Engineer: How does a minibinder cover an oily surface dotted with acidic side chains? That is the problem on Rpo11, a subunit of DNA-directed RNA polymerase.

The target: MEMDILKDSKEEIEVEMESLTLVEILRVYLNKDSAVTFAAWKREHPTKKPILAVKTKGKSAKKALSDAVDAITKDLNKIEDDFKKLK

The starting binder: MSPKLKKTVAKLAGLSGAMEVTVIEIVEPNEGKSDNAVIDDMIRFIRDLKRNLKHFLRLVNGEVKSGDEEQ

Analyst: The structures and binding effects here, however plausible, are computed rather than measured.

Engineer: Binder S16 grazes target E24, I25 and V28, while I43 meets target F83 and K84. What happens with S16→I/I43→R?

Analyst: Predicted binding gets weaker, so the start remains the incumbent. I16 settles against target I25, but R43 puts positive charge beside target K84, probably causing repulsion.

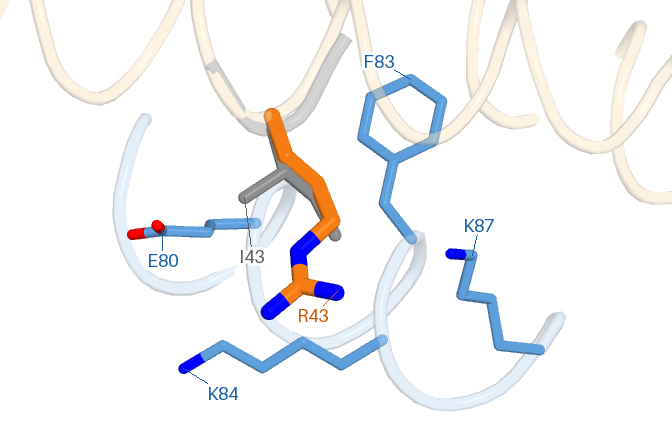
I43→R near target F83 and K84, with the old side chain gray, the new orange and target residues blue. Only one of the repeated predictions is pictured each time, with dashes for its possible hydrogen bonds; some don't hold up in repeat predictions, and the text doesn't count them.

Engineer: L12 touches target I79, and F56 sits among target M3, V15, M17, L26, L65 and V69. What consequence does L12→K/F56→Y have?

Analyst: Modelled binding becomes much weaker. K12 pairs with target D82, while Y56 leaves several hydrophobic partners and hydrogen-bonds to the target's E18 backbone. These polar links seemingly cannot repay lost burial.

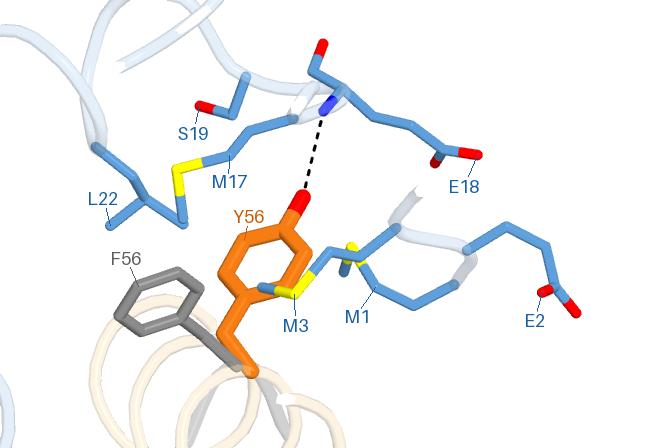
F56→Y near target M3, M17 and E18.

Engineer: K11 touches target I79 and pairs with D82; binder S66 hydrogen-bonds to target M3 and D4. Does K11→H/S66→V weaken or strengthen association?

Analyst: Neither, in the prediction. The salt bridge and hydrogen bonds disappear, suggesting they are dispensable.

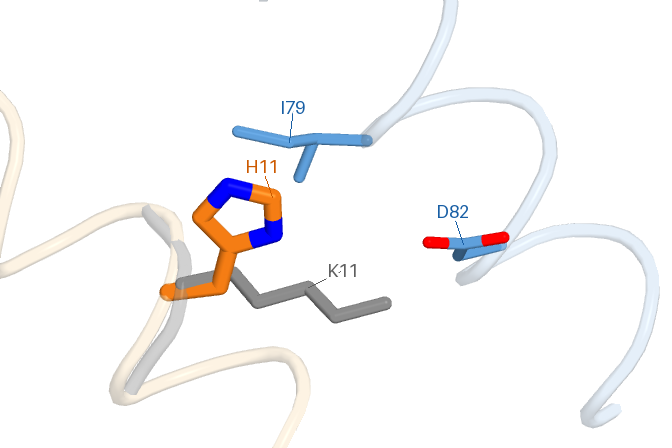
K11→H beside target I79 and D82.

Engineer: M19 skims target T21 and I25; L59, in helix 3, meets target M3 and I5. How does M19→V/L59→F compare?

Analyst: It is predicted to outperform the start and becomes the incumbent. V19 stays marginal, while F59 also reaches target D4. The ring may cover that strand better, though neither substitution is isolated.

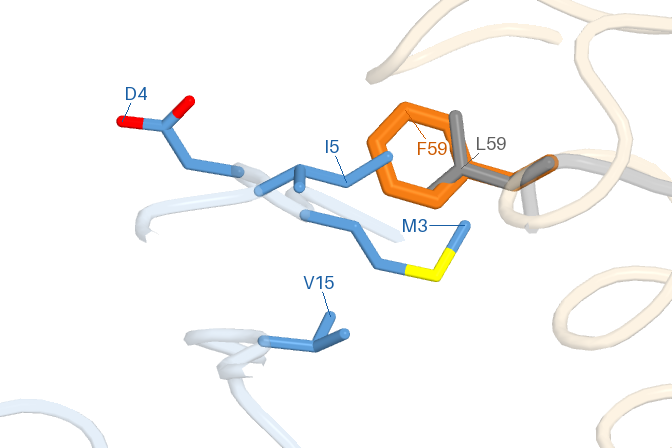
L59→F beside target M3, D4 and I5.

Engineer: In helix 1, L12 now touches target I79 and F83, and L15 spans target I25, L76 and I79. What happens with L12→R/L15→I?

Analyst: Computed binding gets much weaker. R12 trades target F83 for a salt bridge to D82, and I15 contacts only target D75. Lost hydrophobic packing is the likely cost.

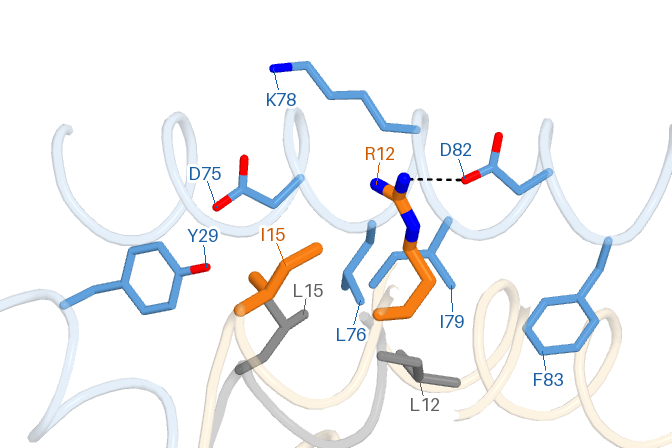
L12→R/L15→I near target D75, I79, D82 and F83.

Engineer: T8 lies against target D82 and F83; E70, in the tail, hydrogen-bonds to target M1. What follows from T8→V/E70→P?

Analyst: Predicted binding becomes stronger, and both substitutions carry forward. V8 adds target L86, and P70 still touches target M1. Replacing threonine's hydroxyl with a methyl plausibly suits this oily patch, although proline may contribute.

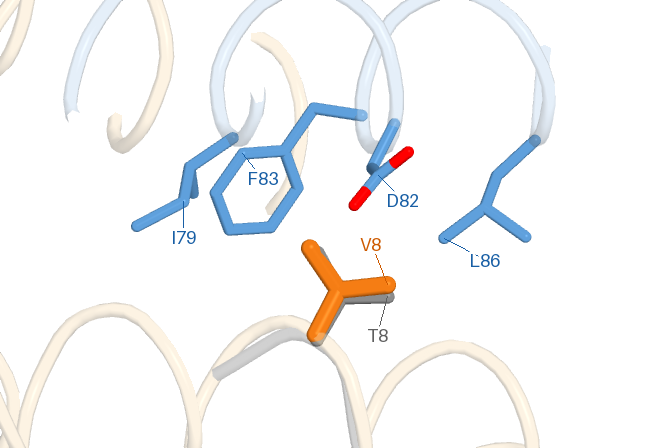
T8→V beside target D82, F83 and L86.

Engineer: In helix 3, M42 touches target F83 and H55 target M1. Does M42→V/H55→I weaken or strengthen association?

Analyst: It weakens it in the model. V42 retains its partner, but I55 hardly reaches the target, and the binder's tail loses contacts with target M1. Loosening there may be responsible.

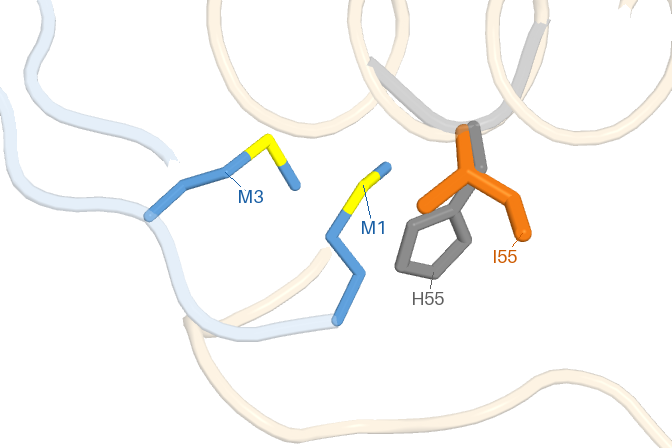
H55→I near target M1 and M3.

Engineer: N52 meets target M1 and L22, while G67 forms a backbone hydrogen bond with target M1. Evaluate N52→I/G67→N against the incumbent.

Analyst: It is expected to underperform. I52 keeps the same partners, but N67 loses the bond, perhaps because the tail needs glycine's flexibility.

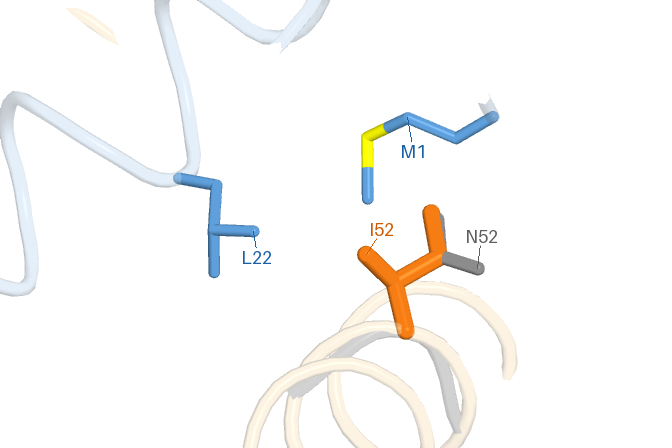
N52→I beside target M1 and L22.

Engineer: V60 rests against target I13, K62 and L65; binder S66 now hydrogen-bonds to target E2 and M3. What happens with V60→D/S66→I?

Analyst: Predicted binding gets much weaker. D60 has no stable partner, and I66 shifts to target I5 and I13. Since valine at 66 appears tolerated, I suspect the carboxylate facing a hydrophobic patch.

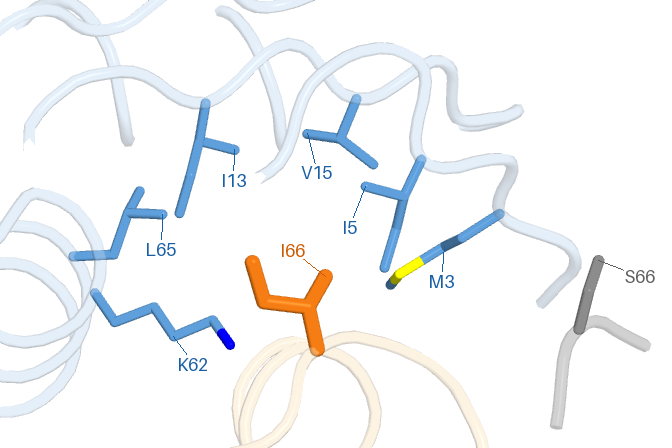
S66→I near target I5 and I13, with the old binder overlaid on the new pose.

Engineer: K4 touches target L86; K50 lies along target T73 and L76, bonding with N77 and E80. What consequence does K4→L/K50→R have?

Analyst: Essentially none for computed binding, so the incumbent stays. Both keep their partners, and arginine apparently serves as lysine does, offering a long chain with a positive tip.

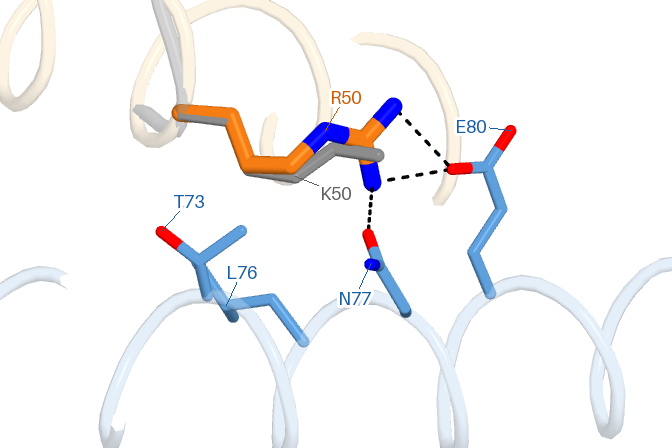
K50→R near target L76, N77 and E80.

Engineer: V8 contacts target D82, F83 and L86; A18, in helix 2, meets target T21 and E24. Does V8→N/A18→H weaken or strengthen association?

Analyst: It is predicted to weaken it. H18 adds target L20, while N8 hydrogen-bonds to the target's D82 backbone but loses L86. That fits a nonpolar preference at position 8, without clearing histidine.

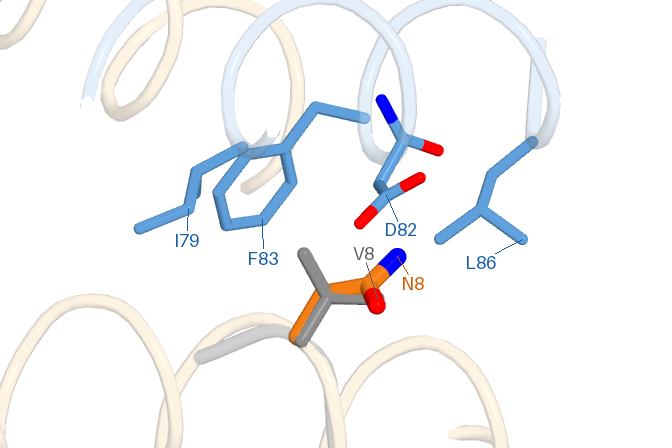
V8→N near target D82, F83 and L86.

Engineer: L57 touches target L65, S66 and V69; D68 bonds backbone to backbone with target M1. How does L57→I/D68→E compare?

Analyst: It probably matches the incumbent, which stays. I57 lets go of target V69 at little apparent cost, and E68 preserves the bond, which involves no side chain.

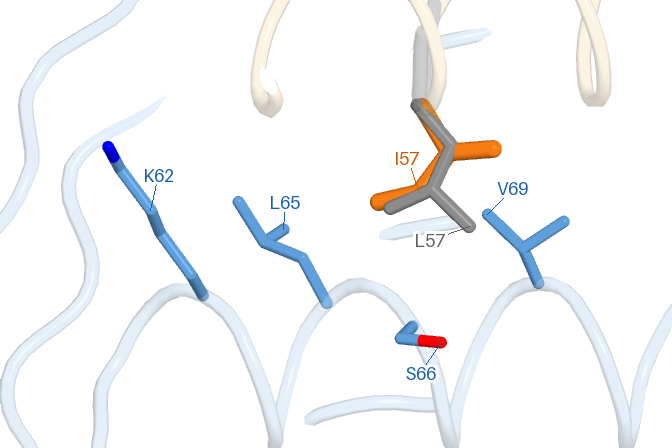
L57→I near target L65, S66 and V69.

Engineer: L5 meets target F83 and L86; F56 nestles among target M3, V15, M17, L26 and L65. What happens with L5→Y/F56→E?

Analyst: Modelled binding gets much weaker. Y5 keeps its partners, but E56 turns toward the backbone of target E18 and S19. Vacating the hydrophobic pocket is the likely penalty, as with tyrosine at 56.

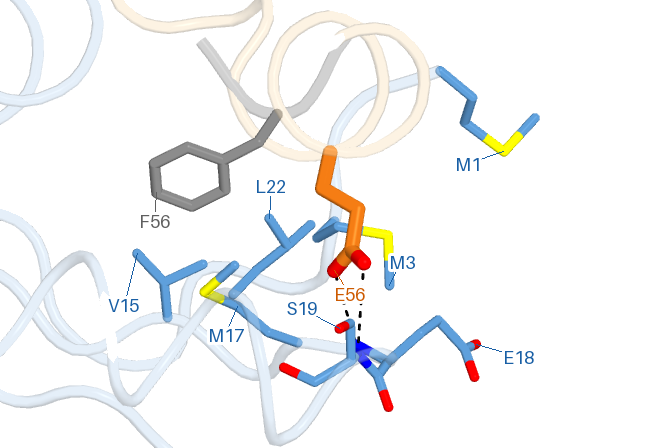
F56→E near target M17, E18 and S19.

Engineer: L15 bridges target I25, L76 and I79, and G67 holds the target's M1 backbone. What follows from L15→V/G67→K?

Analyst: Predicted binding becomes weaker. The shorter V15 reaches only target I25, and K67 exchanges the backbone bond for contact with target E2. Either loss could matter.

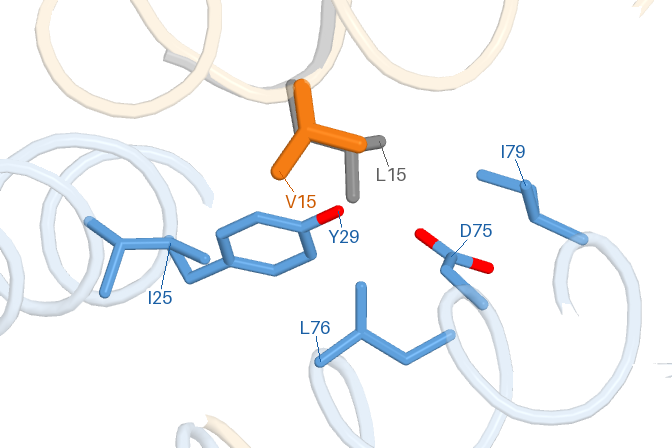
L15→V near target I25, L76 and I79.

Engineer: V21 has no lasting target contact, while F59 covers target M3, D4 and I5. Does V21→A/F59→Y weaken or strengthen association?

Analyst: Neither, by prediction, so the incumbent stays. A21 remains unengaged. Y59 still covers target M3 and I5 and hydrogen-bonds to their backbone, suggesting either ring serves.

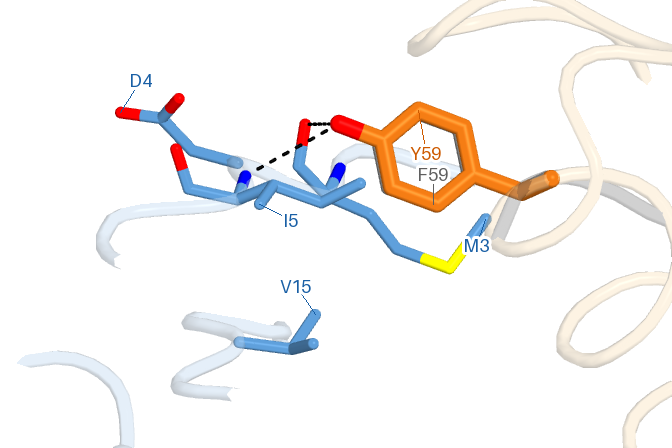
F59→Y beside target M3, D4 and I5.

Engineer: With L15 against target I25, L76 and I79, and N52 against target M1 and L22, evaluate L15→Y/N52→V.

Analyst: It is expected to fall far below the incumbent. V52 keeps its partners, whereas Y15 loses target I25 and L76 and lies against D75 and I79. The ring may be too bulky for leucine's niche.

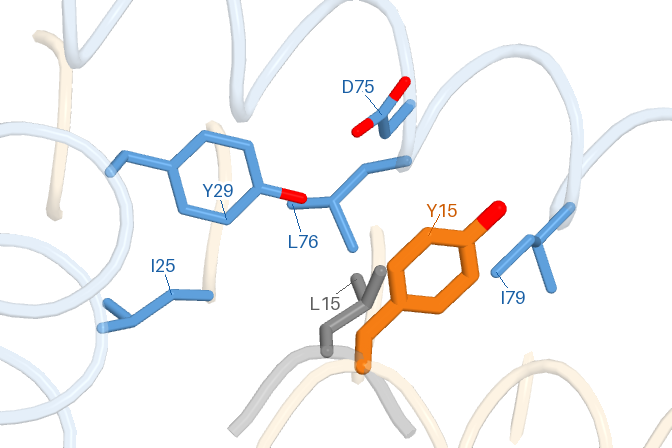
L15→Y near target I25, D75, L76 and I79.

Engineer: Which design ranks highest overall?

Analyst: The one carrying T8→V/M19→V/L59→F/E70→P, predicted to bind far better than the start, with a confidently modelled interface.

Its sequence: MSPKLKKVVAKLAGLSGAVEVTVIEIVEPNEGKSDNAVIDDMIRFIRDLKRNLKHFLRFVNGEVKSGDEPQ

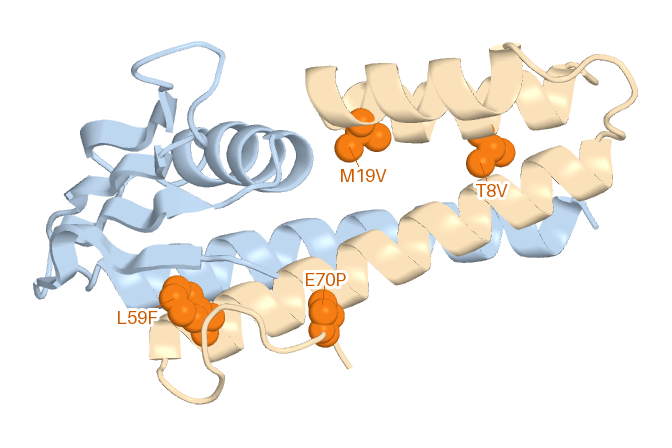
The final complex, target pale blue and binder pale orange, with side chains that differ from the start as orange spheres.

Engineer: What does this target want from a binder?

Analyst: The predictions favor well-fitted hydrophobic side chains in two regions, though paired substitutions leave individual roles inferred. Around target L76, I79, F83 and L86, they favor valine at binder position 8, leucine at 12 and 15, and isoleucine at 43. Around the target's strands and L65, they favor phenylalanine at 56, an aromatic ring at 59 and valine at 60. Binder I46 and L53 also pack broadly but are untested.

At the margins, the models accept lysine or arginine at 50, opposite target E80, and favor keeping H55 and G67 beside target M1. They disfavor charge at 12, 56 or 60, a positive residue beside target K84, reshaping leucine 15, and gaining a hydrogen bond or salt bridge at the expense of hydrophobic burial.